Reshaping an antibody interface against a LytTR-type domain

An arginine on a strand, just past a loop of two asparagines, is the landmark of this site on an HTH LytTR-type domain-containing protein from Pseudoalteromonas. Nearby strands offer isoleucines and several polar side chains, and a helix adds two glutamates. The binder is an antibody Fv with chains VH and VL. Every structure here is predicted, and every verdict on binding is computed from those structures rather than measured.

Target sequence: MLDEHKEREQPTKIKISHAGKTDFISCEEICFCKGARDYVELVINNRGSVLHHNSLSELESTLPATFLRVHRSYIVNTQFITSLSRSASGTGILHLSTGDEVPVSRRIMPKVRDALG

Starting Fv: VH: EVKLVESGGGLVAPGGSLKLSCAASGFTFSDFPFSWVRQTPEKRLEWVAYISPGGGKTYYPDTVKGRFTISRDNAKNTLYLQMSSLKSEDTAIYYCIRLGVFDAYWGQGTTLTVSS VL: DVLMTQTPLSLPVSLGDQASISCRSSQTLRGSNGNYLLEWYLQKPGQSPKLLIYRVSNRASGVPDRFSGSGSGTDFTLKISRVEAEDLGVYYCFQNNGGRFTFGGGTKLEIK

Co-folded model of the target and the binder:
């Protein structure tokens, strides 16, 4: 029996409230997410960033599989990664096609390397 | 409240150089990417340059690549377009554009004329 | 690479008419790691272009609800349900597909 399931493609938009109105952004637009206290900064390809009231942990569980938690304060969209630089200390920097750099914690480096394989 | 004011346009001979400026106010300049777009005498709109918020990434169409350089000074809230090897087809109104996730703001434009 | 073809080039209407402007891209604007940003701009006489519609169908701040955008894939439409005199000008579509930015050739809306 070779019945390959159609994997459910989760709708990949995030609801954002801004200036008294509600908008949606496609997850494909998100280059990476940067956490702070009570919000997450979503960096949008070619458009700057927006604040989203959520946590990185919640986003990690709801974002598409192309997103990877790489640091306690960062989730990256692997579709935007161009290269990984390693430091002598075992940490890393992901270089994105946007020109942005995203830190990778030492503990997570093996997973990041495997995901980029 | 968002204000973008282009300057530096003028008349230049073919092969010449000119630097445009765009002074920005009313927002945190370093949070936004910018573009330059030009409008030809035929009223066509053509994108000519993009720069990321930190300045680490720039993009150009083939028509200007190697001749035009976009840059920004985040301390001075100013965007630049350095143009060299100018051609008659570069004659246009040049607009500075602040790109946003849900908006885009255009300046008033500055005119470049390339003529013998 | 991505050509944006607008039709018609000129659109004479009477006040109160519905107007419809088409924008067709030479390739599908949806990408695997980027977002197509299909926008509509209006340039009124003597002014710089101003954003009307972003992400295909969202009205920019201050844009009347008589303006609506729709479409997907390669075919996009701007509609004005009841044309008013302040709607005169040239309408442009715009796309940003993975860092490639192109405009349509423009559609002049004029009162006949």
């Amino acid at each position: 029996m070779l019945d390959e399931h159609k994997e459910r493609e989760q709708p990949t938009k995030i609801k954002i409230s801004h200036a008294g109105k509600t908008d949606f952004i496609s997850c494909e637009e998100i280059c990476f997410c940067k956490g702070a206290r009570d919000y997450v900064e979503l960096v949008i390809n070619n458009r700057g960033s927006v604040l989203h009231h959520n946590s990185l942990s919640e986003l990690e569980s709801t974002l598409p599989a192309t997103f990877l938690r790489v640091h306690r304060s960062y989730i990256v969209n692997t579709q935007f990664i161009t290269s990984l630089s390693r430091s002598a200390s075992g940490t890393g920097i992901l270089h994105l096609s946007t020109g942005d750099e995203v830190p990778v914690s030492r503990r997570i480096m093996p997973k990041v390397r495997d995901a980029l394989g | 409240e968002v204000k973008l004011v282009e300057s530096g346009g003028g008349l230049v001979a073919p092969g010449g150089s000119l630097k445009l400026s765009c002074a920005a106010s009313g927002f945190t300049f370093s949070d936004f990417p910018f573009s330059w777009v030009r409008q030809t005498p035929e009223k066509r709109l053509e994108w000519v340059a993009y720069i990321s918020p930190g300045g680490g990434k720039t993009y150009y169409p083939d028509t200007v690549k190697g001749r035009f350089t976009i840059s920004r000074d985040n301390a001075k809230n100013t965007l630049y377009l350095q143009m060299s090897s100018l051609k008659s087809e570069d004659t246009a109104i040049y607009y500075c554009i602040r790109l946003g996730v849900f908006d885009a703001y255009w300046g008033q434009g500055t005119t470049l004329t390339v003529s013998s | 690479d991505v050509l944006m073809t607008q039709t018609p080039l000129s659109l004479p209407v009477s006040l109160g008419d519905q107007a419809s402007i088409s924008c067709r891209s030479s390739q599908t604007l949806r990408g695997s790691n980027g977002n197509y940003l299909l926008e509509w701009y209006l340039q009124k006489p003597g002014q710089s272009p101003k954003l009307l519609i972003y992400r295909v169908s969202n009205r920019a701040s201050g844009v009347p609800d008589r303006f609506s955008g729709s479409g997907s894939g390669t075919d996009f439409t701007l509609k004005i349900s009841r044309v008013e005199a302040e709607d005169l000008g040239v309408y442009y579509c715009f796309q940003n597909n993975g860092g490639r930015f192109t405009f349509g050739g423009g559609t002049k809306l004029e009162i006949k």

Numbering runs sequentially along each chain and follows no antibody scheme. At the start, that arginine, target R47, forms a salt bridge with VL E39 and hydrogen bonds with the CDR-H3 backbone. VH V101 and F102 rest against target isoleucines, VH Y50 hydrogen-bonds to target N46, and VL Y54 to target K21 and D23. Each mutant is built on, and compared with, the best design so far, called the reference.

1. VH P33V, VL N58R and VL G99R together are predicted to be harmful. In the reference, VH P33 of CDR-H1 lies against target R47 and G48, while VL N58 and G99 only graze target D23 and N46, respectively. The mutant cannot be placed reliably, so its contacts are unknown. Losing the proline ring or adding positive charge near target R47 could each be responsible.

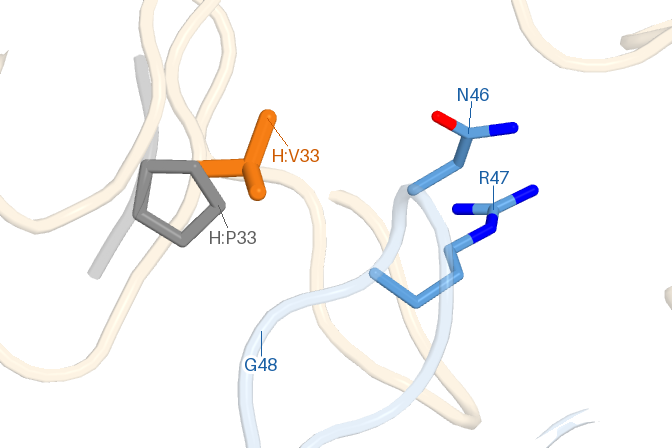
VH P33V beside target N46, R47 and G48, with the old side chain in gray, the new one in orange and target residues in blue. The close-ups each come from a single predicted structure, whose polar contacts are dashed; the text counts only contacts that most of the models share.

2. With VL Y36N alone, the modelled interface improves. Neither the tyrosine nor the smaller asparagine keeps a steady contact with the target from this CDR-L1 position, so direct contacts do not explain the gain. An effect on how the loop settles is possible. This mutant becomes the reference.

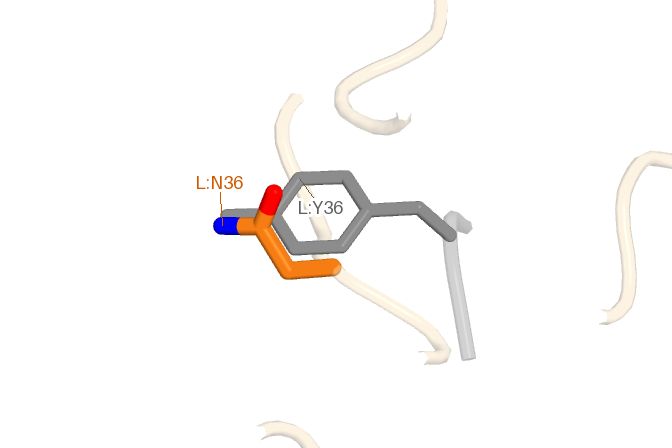
VL Y36N, with the old binder laid onto the new pose and no target residue near enough to draw.

3. VH Y50N, VL L37K and VL A60S make the Fv far less likely to bind, by the model. VH Y50 in CDR-H2 both presses against target N46 and hydrogen-bonds to it, whereas VL L37 just brushes target E29 and VL A60 has no steady partner. No dependable pose emerges for the mutant. Asparagine may be too short to do the tyrosine's work, though its effect is not isolated.

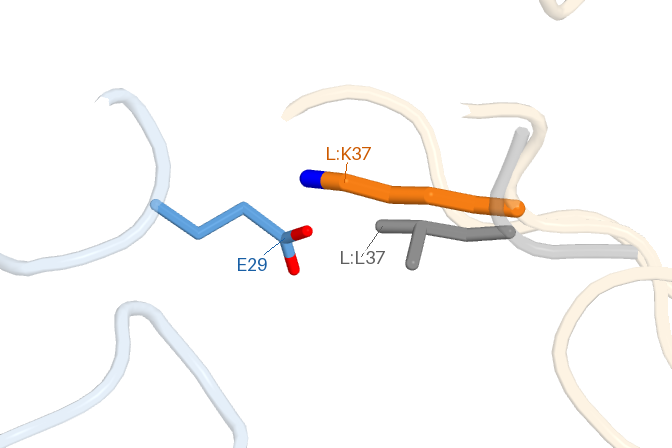
VL L37K beside target E29.

4. Combining VH S52D, VH G100F and VL N96P causes the modelled interface to deteriorate sharply. VH G100 in CDR-H3 hydrogen-bonds to target R47 through its backbone. VH S52 lightly touches target T98, as VL N96 does target N46 and R47. The mutant's placement is uncertain, but a phenyl ring might crowd the arginine, and proline might distort CDR-L3.

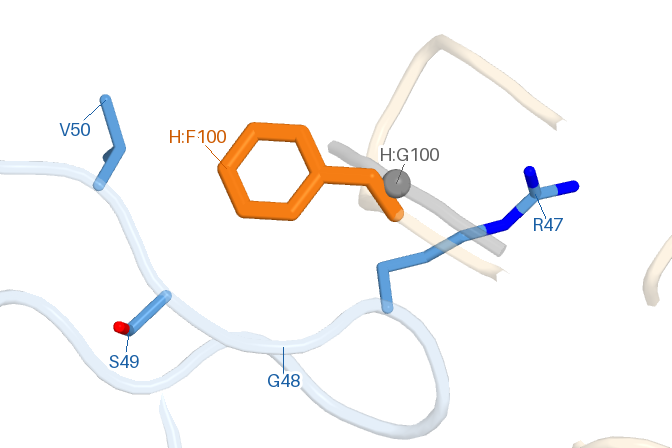
VH G100F laid onto the earlier pose, with target R47, G48, S49 and V50.

5. VH G100L, VL E39M and VL R59K are predicted to be very harmful as a set. In the reference, VH G100 and VL E39 both hold target R47, and the backbone of VL R59 hydrogen-bonds to target K21. There is no trustworthy pose to inspect afterward. Uncharged methionine cannot form the glutamate's salt bridge, and leucine adds bulk, so the arginine plausibly loses support from both chains.

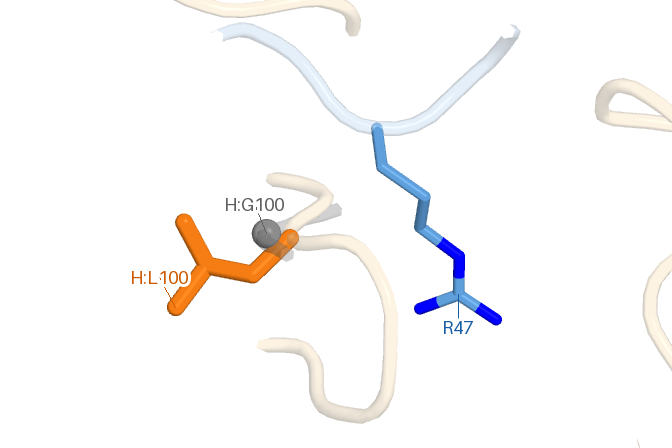
VH G100L laid onto the earlier pose, next to target R47.

6. VH D31E is predicted to be harmless, but brings no gain. This CDR-H1 residue skims target G48 both before and after. The replacement keeps the negative charge and adds one methylene group, which apparently matters little at the rim of the interface. The reference keeps its aspartate.

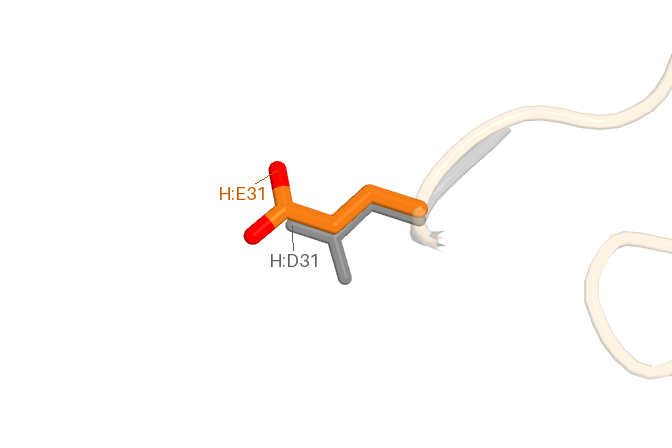
VH D31E, with no target residue close enough to draw.

7. The mutant with VH V101I, VL N35Y and VL N96Q is much less likely to bind, by the model. VH V101 nestles among target I25, I44, R47 and S49, and its backbone hydrogen-bonds to that of R47. The two VL asparagines make only glancing contacts, N35 with target S26 and N96 with target N46 and R47. All three side chains grow, and the mutant finds no convincing pose. Crowding is a reasonable guess, but cannot be pinned on one replacement.

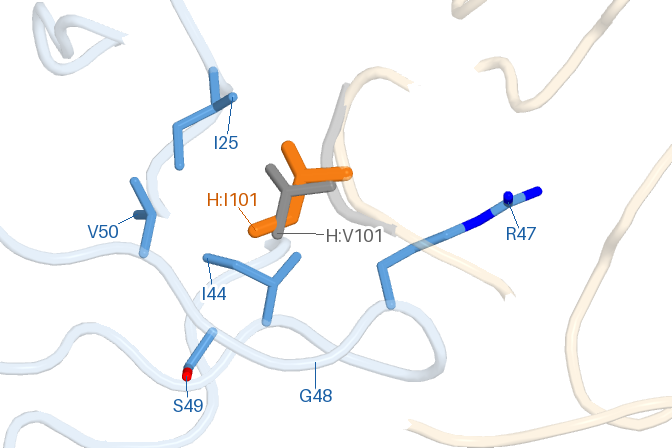
VH V101I among target I25, I44, R47 and S49.

8. VH P53T, VH G56S and VL G99Q are together predicted to be helpful. Two CDR-H2 positions that had no steady contact now reach the target: VH S56 hydrogen-bonds to the backbone of target G99, and VH T53 grazes target G48. VL Q99 brushes target N46, as the glycine did. The serine's new bond is an appealing explanation, although removing the proline may also let the loop adjust. All three replacements join VL Y36N in the reference.

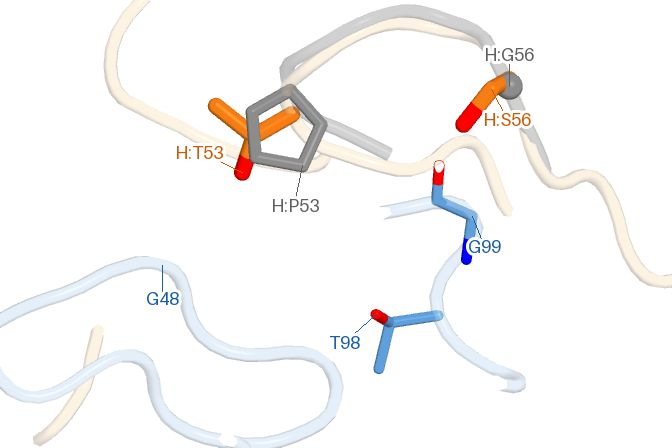
VH G56S and P53T with target G48, T98 and G99.

9. After the single replacement VL E39D, the modelled interface deteriorates greatly. Aspartate still forms the salt bridge with target R47, but VH L99 no longer rests against that arginine. VL R55 now presses on target E29 and brings its positive charge close to target R47. The shorter acid seems to keep its partner only by disturbing the surroundings, so preserving charge need not preserve fit.

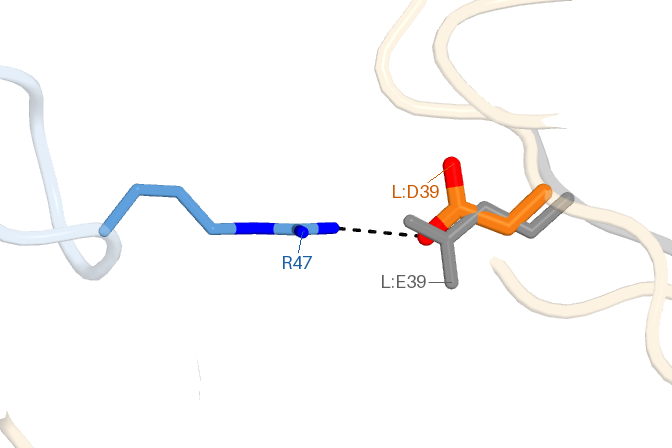
VL E39D beside target R47.

10. VL G34Y leaves the modelled interface essentially unchanged. Glycine and tyrosine alike make only a faint contact with target E28 from CDR-L1. There appears to be room for a large ring here, but little for it to grip. The replacement is not carried forward.

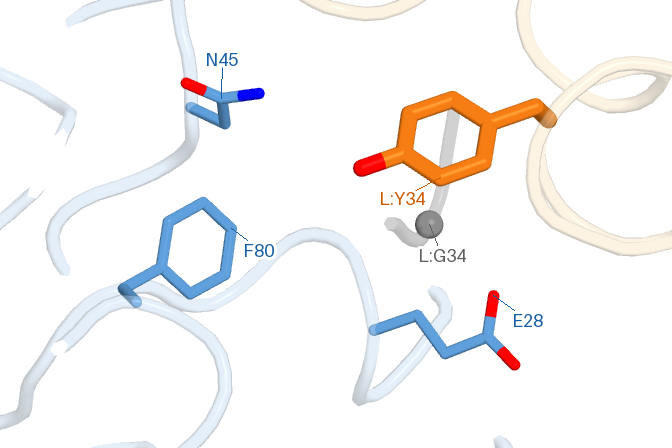
VL G34Y with target E28, N45 and F80, the old binder laid onto the new pose.

11. VH G100E on its own is predicted to be very harmful. The backbone hydrogen bond to target R47 survives, so the contacts do not account for the loss. An acid near an arginine might look attractive, yet it fares badly, as did the mutants carrying phenylalanine or leucine here. This suggests that the position needs glycine's small size or backbone freedom.

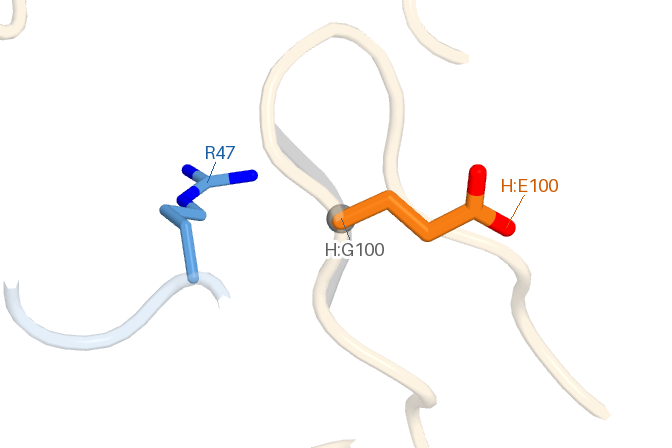
VH G100E beside target R47.

12. With VH F32Y, VH S52I and VL G98N, the Fv is far less likely to bind, by the model. VH position 32 still has no steady contact, while VH I52 trades a light touch on target T98 for packing against target G99. VL G98 had a backbone hydrogen bond to target N46, which VL N98 merely grazes, although VL Q99 gains a bond there. VH K57 loses its packing with target T98, and VL Y54 with target D23. The new contacts apparently fail to repay these losses.

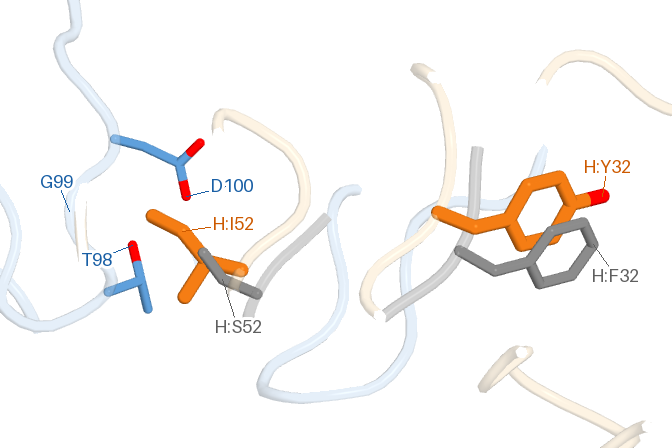
VH S52I and F32Y with target T98, G99 and D100.

13. VH G100T, VL N96R and VL F101L bring a steep deterioration of the modelled interface. Both original CDR-L3 residues lightly touch target N46, with VL N96 also reaching target R47, the backbone partner of VH G100. The mutant has no reliable pose. Losing the glycine fits the earlier pattern, and a new arginine near target R47 could add repulsion.

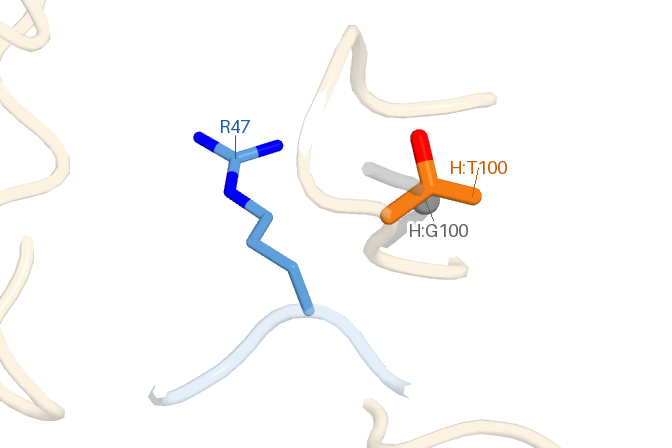
VH G100T laid onto the earlier pose, next to target R47.

14. The combination of VH S52T, VL Y54R and VL G98A is predicted to be strongly harmful. The framework tyrosine VL Y54 hydrogen-bonds to target K21 and D23 and lies against the latter; arginine instead pairs with target E29. VL R55 gains a salt bridge to target E28. Meanwhile VH Y50 and VL position 98 lose their bonds to target N46, and VH positions 52 and 57 lose contact with target T98. Added positive charge may draw the Fv toward the acidic helix at the expense of the loops.

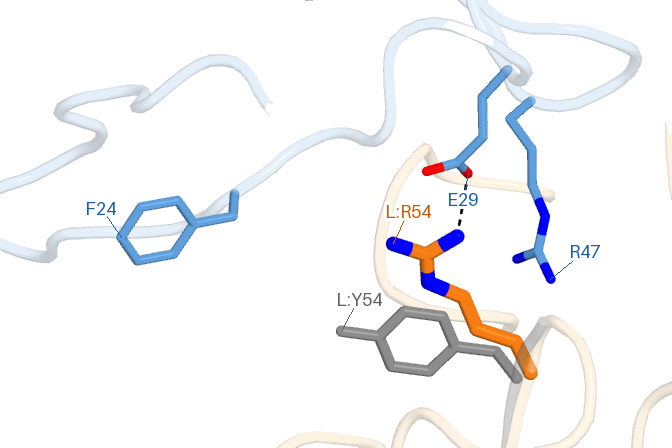
VL Y54R with target F24, E29 and R47, the old binder laid onto the new pose.

15. VH L99G, G100Y and F102A yield a mutant that is much less likely to bind, by the model. In the reference's CDR-H3, L99 and G100 engage target R47, and F102 covers target I16, H18, D23 and I25. No pose can be assigned with confidence afterward. Stripping two hydrophobic side chains while putting a ring on the glycine probably spoils the loop's fit, though the shares of blame are unknown.

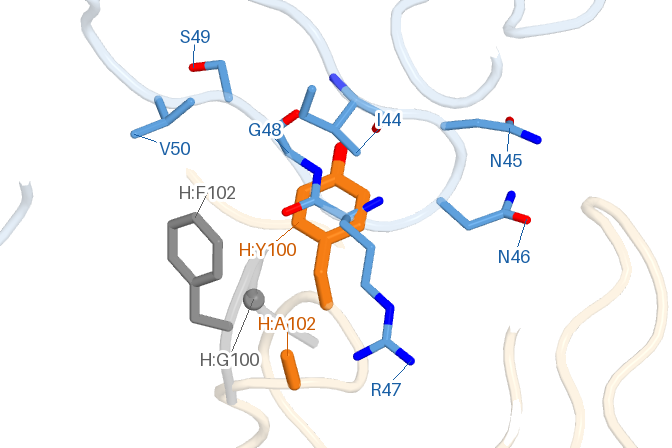
VH F102A and G100Y laid onto the earlier pose, with target I44 through V50.

16. With VH Y50T, K57T and V101W, the modelled interface deteriorates severely. VH W101 still meets target I25, I44 and R47 and also reaches E29, but the valine's backbone bond is gone and the pose shifts. VH L99 and G100 lose their hold on target R47, and VH F102 leaves target I25. VH T50 misses target N46, while VH T57 only skims S97 of the target's S97 to G99 stretch, which lysine covered. New bonds from VH D31 to target S49 come with an unfavorable approach to target E41. Tryptophan may be too large, and the threonines too short.

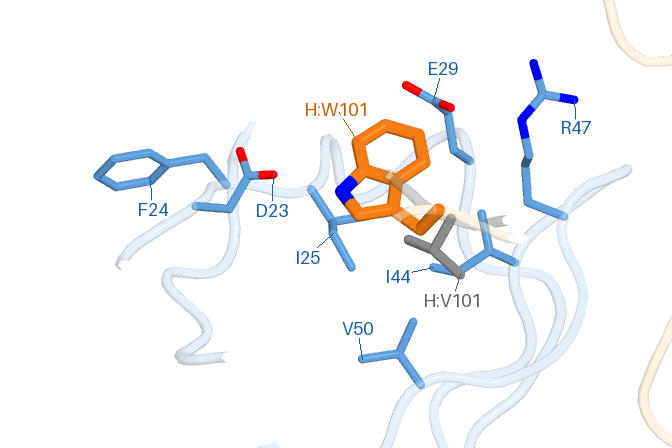
VH V101W among target residues including I25, E29, I44 and R47.

17. VH L99K, VL G34P and VL Y54G are jointly predicted to be very harmful. In the reference, VH L99 flanks target R47, VL G34 brushes target E28, and VL Y54 bonds to target K21 and D23. The mutant's position is unresolved. Lysine could repel the arginine, proline could strain CDR-L1, and glycine offers neither the tyrosine's ring nor its hydroxyl.

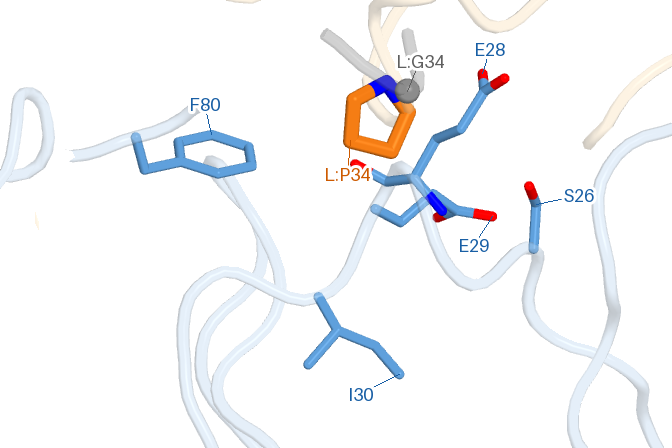
VL G34P laid onto the earlier pose, with target S26, E28, E29, I30 and F80.

The best design overall is mutant 8, which carries VH P53T, VH G56S, VL Y36N and VL G99Q. By the model it is far more likely to bind than the starting Fv, although its predicted interface is only moderately confident.

Final Fv: VH: EVKLVESGGGLVAPGGSLKLSCAASGFTFSDFPFSWVRQTPEKRLEWVAYISTGGSKTYYPDTVKGRFTISRDNAKNTLYLQMSSLKSEDTAIYYCIRLGVFDAYWGQGTTLTVSS VL: DVLMTQTPLSLPVSLGDQASISCRSSQTLRGSNGNNLLEWYLQKPGQSPKLLIYRVSNRASGVPDRFSGSGSGTDFTLKISRVEAEDLGVYYCFQNNGQRFTFGGGTKLEIK

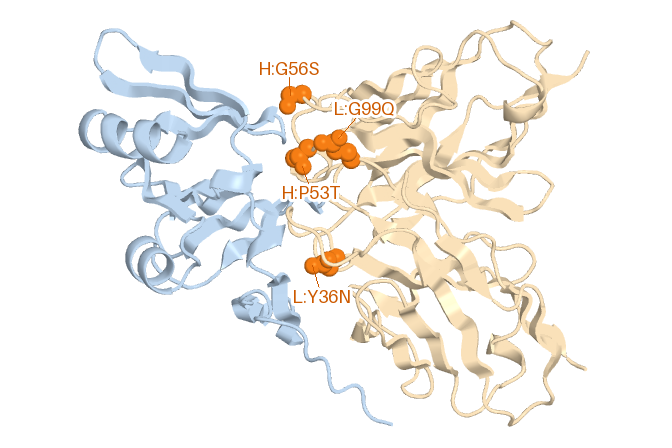
The whole final complex, with the target in pale blue, the binder in pale orange and side chains that differ from the start as orange spheres.

The predictions favor a binder that fits closely around target R47, with a full-length glutamate at VL 39, a hydrophobic leucine at VH 99, and backbone hydrogen bonds from VH G100 and V101. The evidence is clearest for VL E39 and VH G100, where single replacements are predicted to be very harmful. The other preferences rest on contacts and combined replacements: a compact valine at VH 101 and an aromatic ring at VH 102 for the target's isoleucines, tyrosine at VH 50 and glycine at VL 98 for target N46, and tyrosine at VL 54 for target K21 and D23.

The modelled gains lie outside that core, with asparagine at VL 36 and a set of polar replacements that includes VH S56, which joins VH K57 in engaging target S97 to G99. The predictions argue against adding bulk in CDR-H3, shortening the acid that meets target R47, placing positive charge near that arginine, or trading the two tyrosines' hydrogen bonds for contacts elsewhere.